The starting design was an antibody Fv directed at a DUF2007 domain-containing protein from Candidatus Roizmanbacteria, and it sat against a largely helical surface of that target. All structures and binding outcomes described here came from computation, not from experiment.

Target sequence: MLKKIKREFRKQLKLVKKFSDRIEAELAKEILEAYHINAYMFRNYFGQVTAIFVNPYDYARATQVLNLTR

Starting design: VH: QVQLQQSGPRLVRPSQTLSLTCAISGDSINIGGVFWNWIRQSPSRGLEWLGYTYAGLLVLNDYAVSVKSRITVNPDTSRNQFTLQLNSVTPEDTALYYCARFDFKQGSLYWGQGTLVTVSS VL: QSALTQPASVSGSPGQSITISCTGTSSDVKYIDRLSWYQQHPDKAPKVLLYYANRRPSGVSSRFSGSKSGNTASLTISGLQAEDQADYHCSSLASIRRLVFGGGTKLTVL

In silico complex, binder last:
């Protein structure tokens, strides 16, 4: 039940960036939230990668905030 | 290679504003994941983190509770530098002031040369 | 008071090994993997010695090593030399964007 709900919620979101370092992902989430962007962390099956997702309407601004167009 | 060059007055009167500048070369102030800090050192308190600026799309700041009511750290992206302003200083603010670069990926500080600021009549 | 506790001083003779501890509360140690060590000679700025608890930057002697156990990070200096006489500081994240320092340790080489 909870796993399925998390999977369905994530499908409504857009991936901004993947991190191999959980602490860097925590920083990215805090930066986005300081810019008033809701950000969500998901780890892969083996916990090796942490991904940051946002609502689709925030995607363009999130990539700009994290300077990902470089 | 990154270099941090500090400048500013070395003597400040009580109740005045302490102002210091840190000029950055070899790196851009607005690089993602890099935080630009002020830290001071005194015999009584050791090393004391004061605050940072992060020059992203919007400027983010945070400050140590002990100085939060008196401190401002501002980036100047056009000059690739950042400043410290500490208002209403007392002799307890006498210290060696450092600017420092913290890159979250590297996980360590790179320090400027230090500026000894004396607060005295 | 610092959030990280270091001994105020340690001493050793040339050729010996010494260890400097840096201890945080259990909440402080969730970031212990990001702990760094700095060496500071008199009238000089601190210089990074170790980062990520135990990694050496290029140019730092292998005589310096780091470890962690529980709530404590440790800096070990082997083959002590006169130029190792300095202050040593540990630093970690107090929160994801705030730094904290230990109280510092003065090393005397006898």
């Amino acid at each position: 039940m909870l796993k399925k709900i998390k999977r369905e919620f994530r499908k409504q979101l857009k991936l901004v960036k993947k991190f191999s370092d959980r602490i860097e992902a925590e920083l990215a989430k805090e930066i986005l939230e300081a810019y008033h962007i809701n950000a969500y962390m998901f780890r892969n099956y083996f916990g090796q990668v942490t991904a940051i997702f946002v609502n689709p309407y925030d995607y363009a601004r999130a990539t700009q905030v994290l300077n990902l167009t470089r | 290679q990154v270099q941090l060059q500090q400048s500013g007055p070395r003597l400040v009167r009580p109740s005045q504003t302490l102002s210091l500048t840190c000029a950055i070369s070899g790196d851009s102030i607005n690089i993602g994941g890099v935080f630009w800090n002020w830290i001071r050192q005194s015999p009584s308190r050791g090393l004391e983190w004061l605050g940072y600026t992060y020059a992203g799309l919007l400027v983010l700041n945070d400050y140590a509770v002990s100085v939060k009511s008196r401190i401002t750290v501002n980036p100047d992206t056009s000059r690739n530098q950042f400043t410290l302003q500490l208002n209403s200083v007392t002799p307890e603010d006498t210290a060696l002031y450092y600017c420092a670069r913290f890159d979250f990926k590297q996980g360590s500080l790179y320090w400027g040369q230090g500026t000894l600021v004396t607060v005295s009549s | 008071q610092s959030a990280l506790t270091q001994p105020a001083s340690v001493s050793g003779s040339p050729g010996q090994s010494i260890t400097i501890s840096c201890t945080g509360t259990s909440s402080d140690v969730k970031y212990i993997d990001r702990l760094s060590w700095y060496q500071q000679h008199p009238d000089k700025a601190p210089k990074v010695l170790l980062y990520y608890a135990n990694r050496r930057p290029s140019g730092v002697s292998s005589r310096f090593s780091g470890s962690k156990s529980g709530n404590t990070a440790s800096l070990t200096i082997s083959g002590l030399q006169a130029e190792d006489q300095a202050d040593y500081h540990c630093s970690s994240l107090a929160s994801i964007r705030r730094l904290v320092f230990g109280g510092g340790t003065k090393l005397t080489v006898l």

Binder residues are marked VH or VL, and unmarked residues belong to the target. Numbering is sequential along each chain and follows no antibody scheme.

In CDR-H2, VH Leu57 and VH Leu58 lay against target Tyr35 and hydrogen-bonded to it through their backbones. VH Leu57 also reached Gln64, VH Leu60 covered Ala34 and Tyr35, and VH Tyr54 rested on target Ile31. VH Phe35, VH Phe104, VL Ile96 and VL Arg97 gathered around Leu27. Salt bridges joined VL Arg34 to Asp21 and VL Arg97 to Glu30.

## Candidate 1

VH Lys105Ser with VL Asp33Glu was predicted to be tolerated, without a gain, so the parent sequence stayed. Lysine and serine alike only grazed Glu24. The longer VL glutamate reached Ile23, where aspartate had made no lasting contact, and VH Leu57 picked up Val65, but these additions made no evident difference.

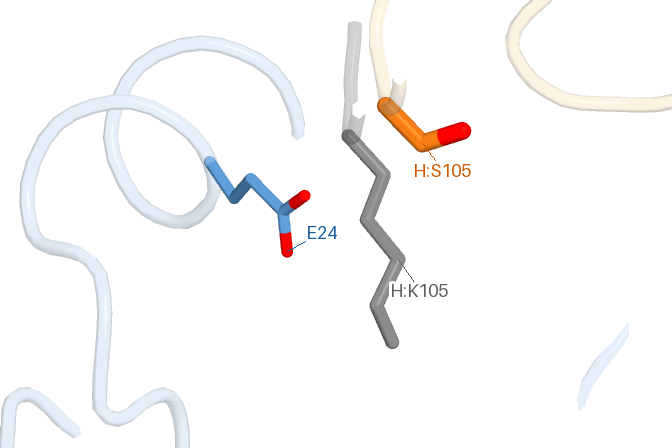
VH Lys105Ser beside target Glu24, with the old side chain gray, the new one orange and target residues blue. These views use one predicted model apiece and draw its polar contacts as dashes; the description keeps to bonds found in a majority of the models.

## Candidate 2

VH Leu58Met with VL Asp33Glu was computed to be favorable, and both mutations entered the parent sequence. Methionine kept leucine's packing and backbone hydrogen bond with Tyr35. VL Glu33 again reached Ile23, while VH Leu57 added Val65 and Leu68. Comparison with candidate 1 suggests that the flexible methionine helped CDR-H2 settle, although neither mutation was tested alone.

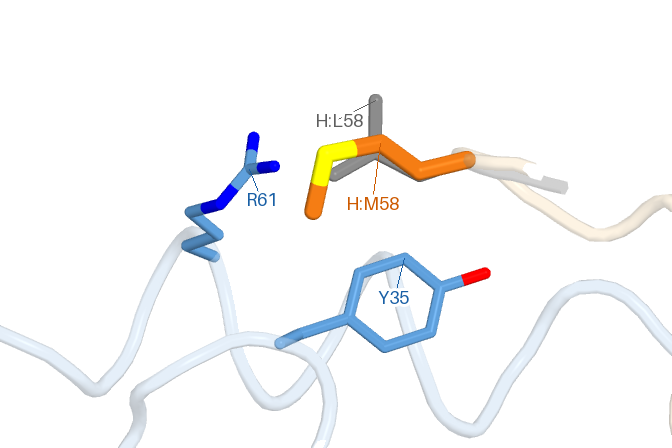
VH Leu58Met with target Tyr35 and Arg61.

## Candidate 3

Together, VH Gly32Asp, VH Tyr54Glu and VH Leu57Arg were predicted to be severely damaging and were dropped. No reliable binding pose emerged. In the parent sequence, VH Gly32 made a backbone hydrogen bond to Thr69, VH Tyr54 covered target Ile31, and VH Leu57 lay among Tyr35, Gln64, Val65 and Leu68. Burying charges against this mostly nonpolar patch was probably costly.

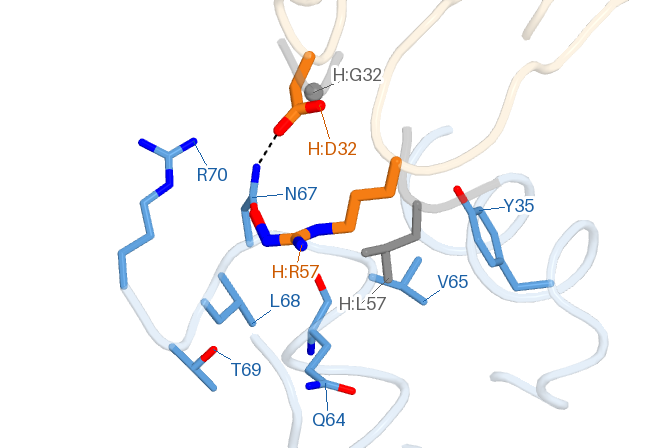
VH Leu57Arg and VH Gly32Asp with target Tyr35, Gln64, Val65, Leu68 and Thr69.

## Candidate 4

For VH Gly56Glu with VL Tyr31Arg, the predicted effect was strongly negative, and neither was kept. The Fv could not be placed with confidence. The glycine had skimmed Tyr35 and Leu68, perhaps leaving little room for glutamate. The tyrosine had touched Ile23 and hydrogen-bonded to Glu26. Either mutation could have been responsible.

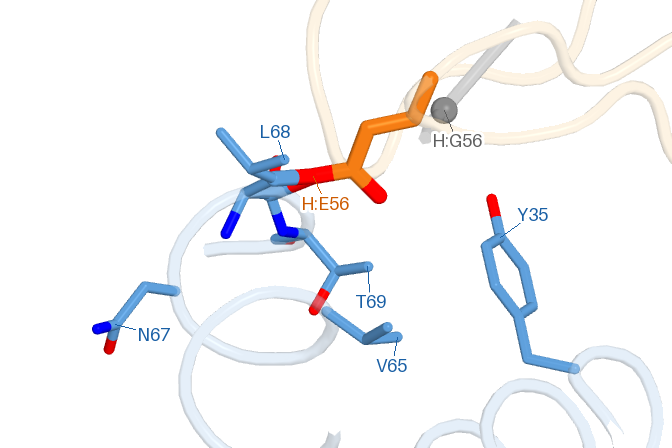
VH Gly56Glu near target Tyr35, Val65 and Leu68.

## Candidate 5

The candidate carrying VH Met58Gln and VH Lys105Glu was expected to be a much weaker binder and was set aside. Its pose was uncertain. The methionine had rested on Tyr35, and in this parent sequence the lysine formed a salt bridge with Glu24. Reversing that charge plausibly turned attraction into repulsion, though the glutamine may also have contributed.

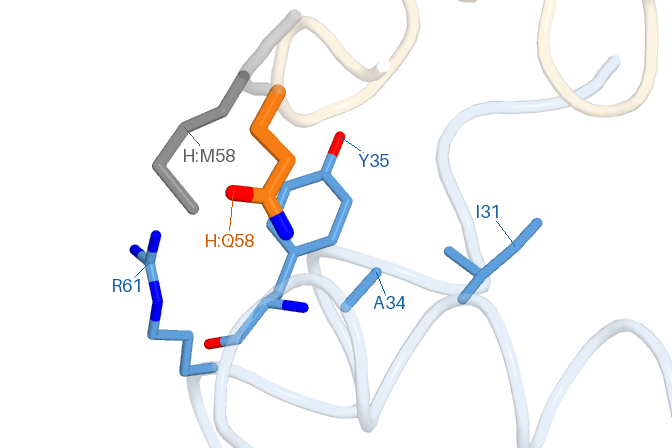
VH Met58Gln, laid onto the parent's pose, with target Ile31, Ala34, Tyr35 and Arg61.

## Candidate 6

VH Met58Ile, VH Leu60Phe and VL Tyr31Arg were jointly computed to be highly unfavorable, leaving the parent sequence unchanged. No dependable pose was found. A branched isoleucine and a bulky phenylalanine may have fitted poorly over Ala34 and Tyr35, where methionine and leucine had lain. VL Tyr31Arg, which removed the ring beside Ile23 and Glu26, was shared with candidate 4 and was therefore also suspect.

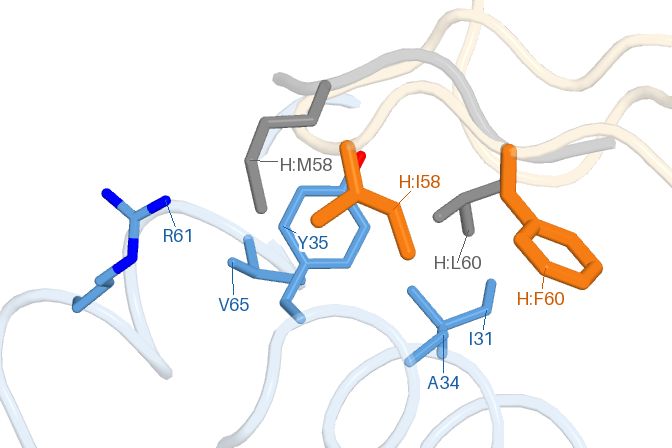
VH Met58Ile and VH Leu60Phe, laid onto the parent's pose, with target Ile31, Ala34 and Tyr35.

## Candidate 7

The combination of VH Leu57Pro, VL Tyr31Ile and VL Arg97Lys was predicted to be advantageous and became the parent sequence. The pose shifted. Proline, which has no backbone NH, lost the hydrogen bond to Tyr35 and the contact with Leu68 but stayed against Tyr35, Gln64 and Val65. Neither new VL residue held the target steadily, so the tyrosine's hydrogen bond to Glu26 and the arginine's salt bridge to Glu30 disappeared.

Meanwhile, VH Tyr54 gained packing with Tyr35 and a hydrogen bond to the Val65 backbone, and VH Phe35 moved from Leu27 to target Ile31. The VH Met58 side chain left Tyr35, and VH Phe104 left Ile23. Proline may have stiffened CDR-H2 in a useful shape, but the credit belongs to the whole combination.

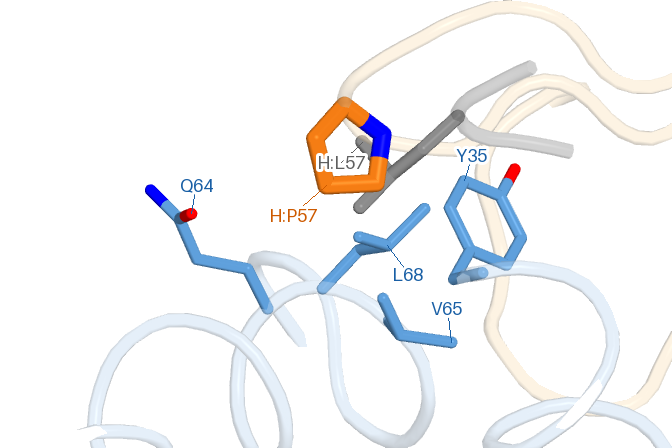
VH Leu57Pro with target Tyr35, Gln64, Val65 and Leu68.

## Candidate 8

On its own, VH Lys105Ser was predicted to be harmless but no improvement, and it was not adopted. Lysine had lain against Glu24, close to the like charge of Lys17. Serine removed that repulsion but scarcely reached Glu24, and VH Leu60 slipped off Ala34. The relief and the losses may have cancelled.

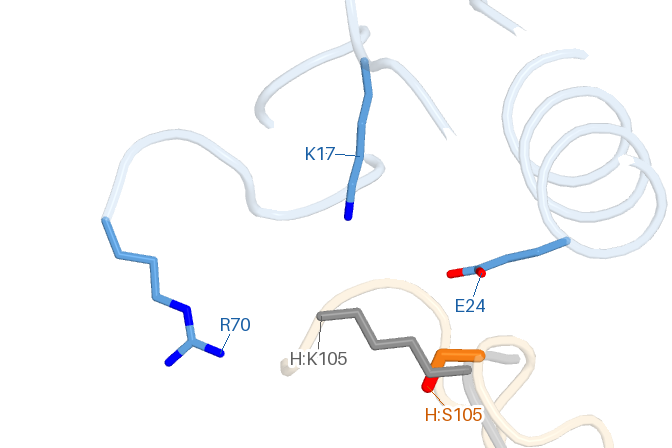
VH Lys105Ser with target Lys17, Glu24 and Arg70.

## Candidate 9

VH Ile31Thr with VH Pro57Leu had a negative predicted effect, so the parent sequence was retained. The isoleucine had leaned on Arg70, whereas threonine only brushed Asn67 and Arg70. Leucine made glancing contacts with Tyr35, Gln64 and Val65, where proline had fitted closely, suggesting that the shifted pose suited the compact ring.

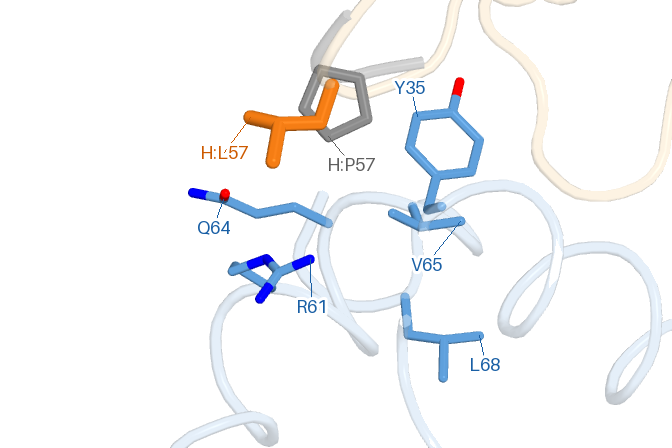
VH Pro57Leu with target Tyr35, Arg61, Gln64, Val65 and Leu68.

## Candidate 10

With VH Met58Asn and VL Leu99Gln, the Fv was expected to be a stronger binder, and both were carried forward. Asparagine preserved the backbone hydrogen bond to Tyr35, which was all that methionine still offered. Neither residue at VL position 99 engaged the target, although nearby VL Ile96 gained contact with Leu27. Polar side chains may have suited these unpacked positions, but the contacts gave no clear explanation.

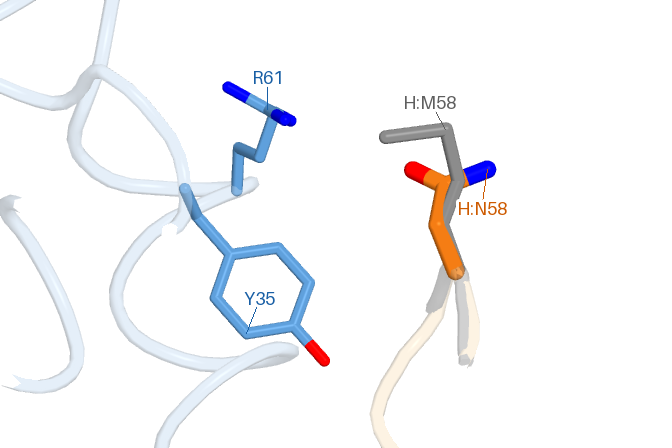
VH Met58Asn with target Tyr35 and Arg61.

## Candidate 11

The reversion VL Lys97Arg was computed to be neutral and was not kept. Like lysine, arginine found no steady partner, so its original salt bridge to Glu30 did not return. VL Ile96 lost Leu27 and its backbone hydrogen bond to Glu30, and VH Phe104 lost target Ile31. Why these losses cost so little was unclear.

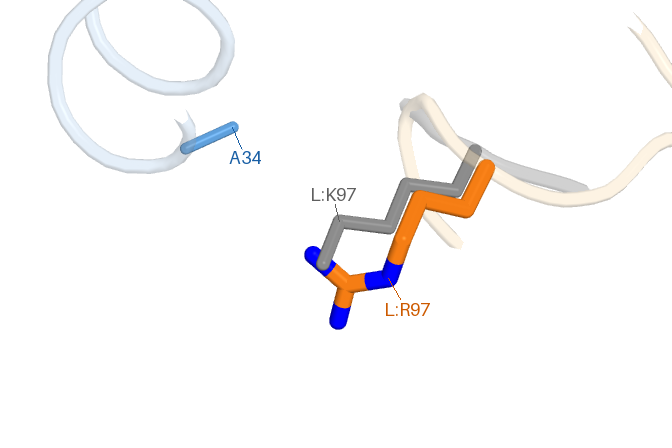
VL Lys97Arg near target Ala34.

## Candidate 12

VH Ile31Thr and VH Pro57Leu, repeated on the newer parent sequence, were again predicted to be harmful and were discarded. This time isoleucine and threonine both merely brushed Asn67, while leucine once more loosened the fit against Tyr35, Gln64 and Val65. That pointed to the loss of proline as the likelier cause, without isolating it.

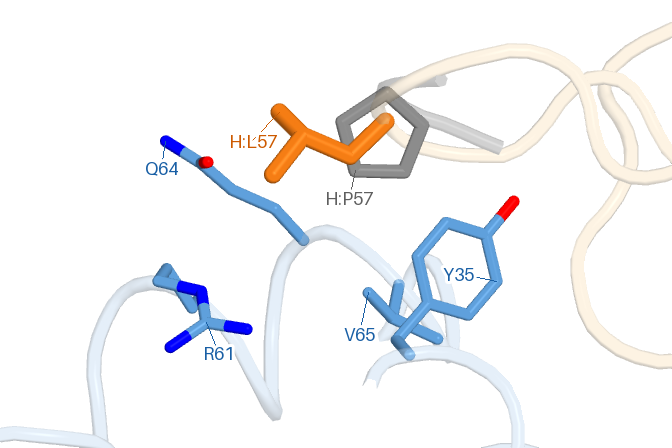
VH Pro57Leu with target Tyr35, Arg61, Gln64 and Val65.

## Candidate 13

VH Phe35Leu alone was predicted to be helpful and joined the parent sequence. In CDR-H1, phenylalanine had pressed against target Ile31, which leucine hardly reached. VL Arg34 gained packing with Ile23, while VL Ile96 lost Leu27. The reduced direct contact did not explain the gain, though a smaller side chain may have let the surrounding loops seat better.

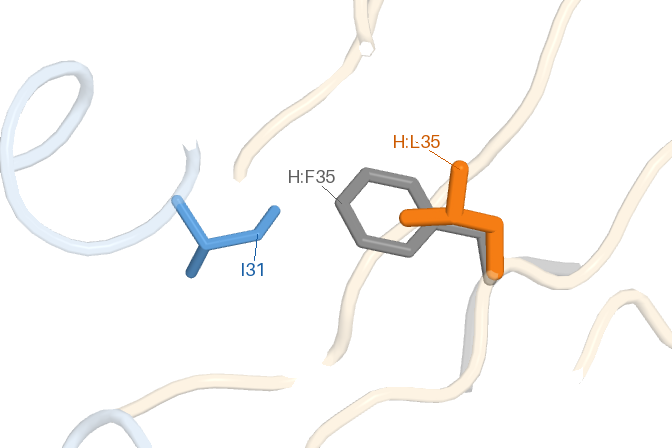
VH Phe35Leu beside target Ile31.

## Candidate 14

The predicted effect of VH Phe104Gln was strongly negative, and phenylalanine stayed. Its ring, in CDR-H3, had covered Leu27, Ala28 and Ile31 on the target helix. Glutamine kept Leu27 and turned toward Glu24, hydrogen-bonding to its backbone. VH Phe102 gained Leu27, and VL Arg34 lost Ile23. The new polar contact apparently could not replace burial of a nonpolar helix face.

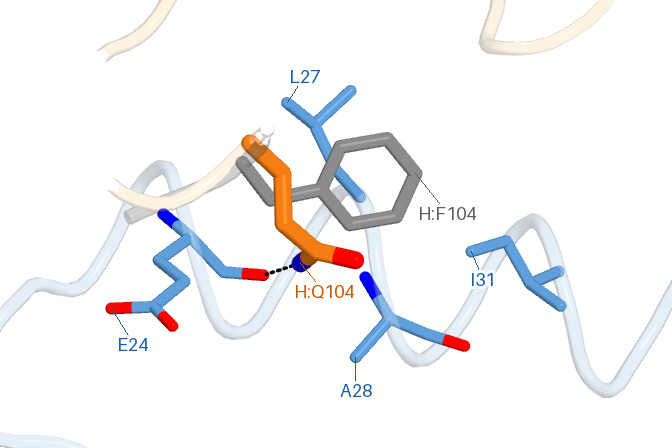
VH Phe104Gln with target Glu24, Leu27, Ala28 and Ile31.

## Candidate 15

VH Ser28Gln and VL Tyr52Phe were predicted to be tolerated, with no advantage over the parent sequence, which stood. Glutamine gave up serine's faint contact with Arg70. Phenylalanine lay on Asp21 and Ile23 as tyrosine had, implying that the hydroxyl was dispensable. VH Leu60 lost Ala34 and VL Leu93 lost Leu27, at no apparent net cost.

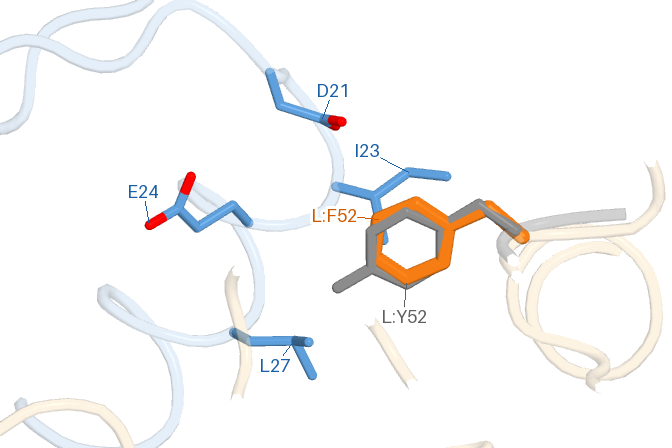
VL Tyr52Phe with target Asp21, Ile23, Glu24 and Leu27.

## Candidate 16

Pairing VH Tyr54Trp with VH Lys105Asn was computed to be very unfavorable, and neither was retained. The complex had no trustworthy pose. Tyrosine had fitted among target Ile31, Tyr35 and Val65 and hydrogen-bonded to the Val65 backbone, while lysine had lain on Glu24. Since serine had earlier been tolerated at VH position 105, the bulkier tryptophan, lacking the hydroxyl, seemed the likelier cause.

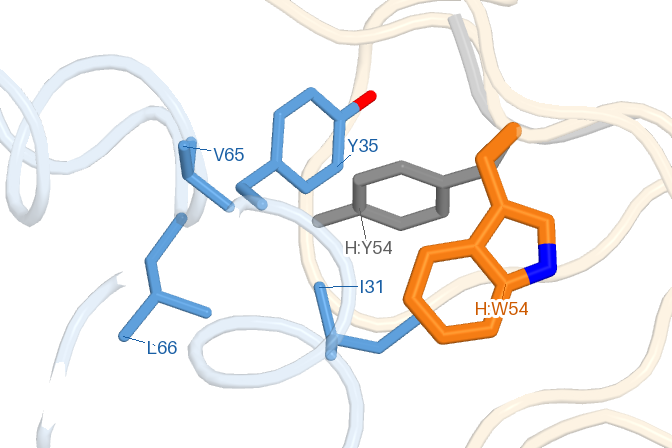
VH Tyr54Trp, laid onto the parent's pose, with target Ile31, Tyr35, Val65 and Leu66.

## Candidate 17

VH Asn58Val, VH Phe104Ser and VL Arg34Glu were expected to give a far weaker binder and were rejected. The Fv took a different pose. Valine lay on target Ile31, Ala34 and Tyr35 without the backbone hydrogen bond. Serine left the phenylalanine's nonpolar patch for Ile23 and a hydrogen bond to Asp21. Glutamate paired with Arg22, where arginine had bridged Glu26 and Glu30. The new contacts presumably failed to repay the lost burial and charge pairing.

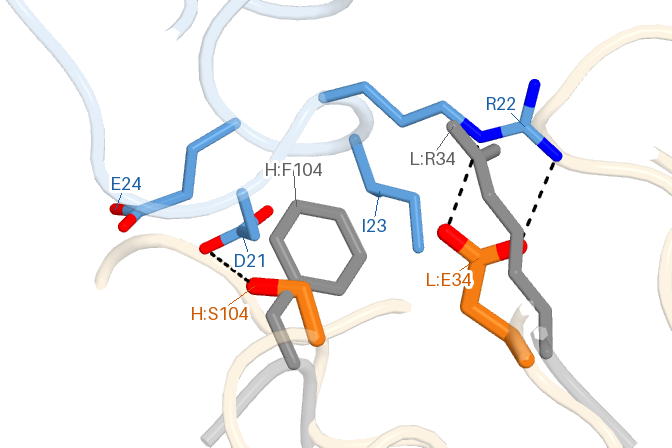
VH Phe104Ser and VL Arg34Glu, with the parent laid onto the new pose, near target Asp21, Arg22, Ile23 and Glu24.

## The resulting design

Candidate 13 was the best overall and was expected to be a much stronger binder than the starting design. It carried VH Phe35Leu, VH Leu57Pro, VH Leu58Asn, VL Tyr31Ile, VL Asp33Glu, VL Arg97Lys and VL Leu99Gln, and its interface was predicted with confidence.

Final sequence: VH: QVQLQQSGPRLVRPSQTLSLTCAISGDSINIGGVLWNWIRQSPSRGLEWLGYTYAGPNVLNDYAVSVKSRITVNPDTSRNQFTLQLNSVTPEDTALYYCARFDFKQGSLYWGQGTLVTVSS VL: QSALTQPASVSGSPGQSITISCTGTSSDVKIIERLSWYQQHPDKAPKVLLYYANRRPSGVSSRFSGSKSGNTASLTISGLQAEDQADYHCSSLASIKRQVFGGGTKLTVL

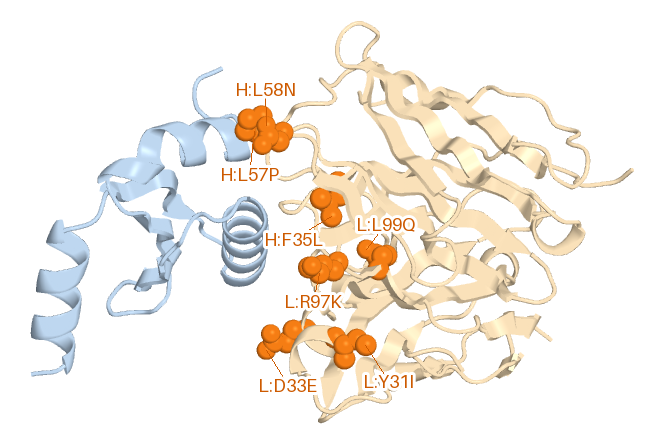
The final complex, with the target pale blue, the binder pale orange and side chains that differ from the start as orange spheres.

## What the predictions favor

The predictions favor nonpolar cover over target Leu27, Ala28, Ile31, Tyr35 and Val65. Phenylalanine at VH position 104 has the most direct support, since glutamine alone was strongly disfavored there. In CDR-H2, they favor VH Tyr54 for its ring and hydrogen bond, beside a compact VH Pro57. VH Gly56 and VH Asn58 hold Tyr35 through the backbone, with VH Leu60 alongside. More bulk is not always preferred, as leucine outperformed phenylalanine at VH position 35.

Around this core, the modelled interface mostly matches charges: VL Arg34 meets Glu26 and Glu30, VL Arg55 meets Asp21, and VL Glu33 meets Arg22, although it also lies near Glu26. Serine appears acceptable at VH position 105, as do phenylalanine at VL position 52 and either lysine or arginine at VL position 97.

The predictions argue against polar replacements for VH Phe104. Less certainly, because those mutations came in combinations, they also disfavor added charge or bulk in CDR-H2, arginine at VL position 31, and acidic replacements for VH Lys105 or VL Arg34, which face the target's glutamates.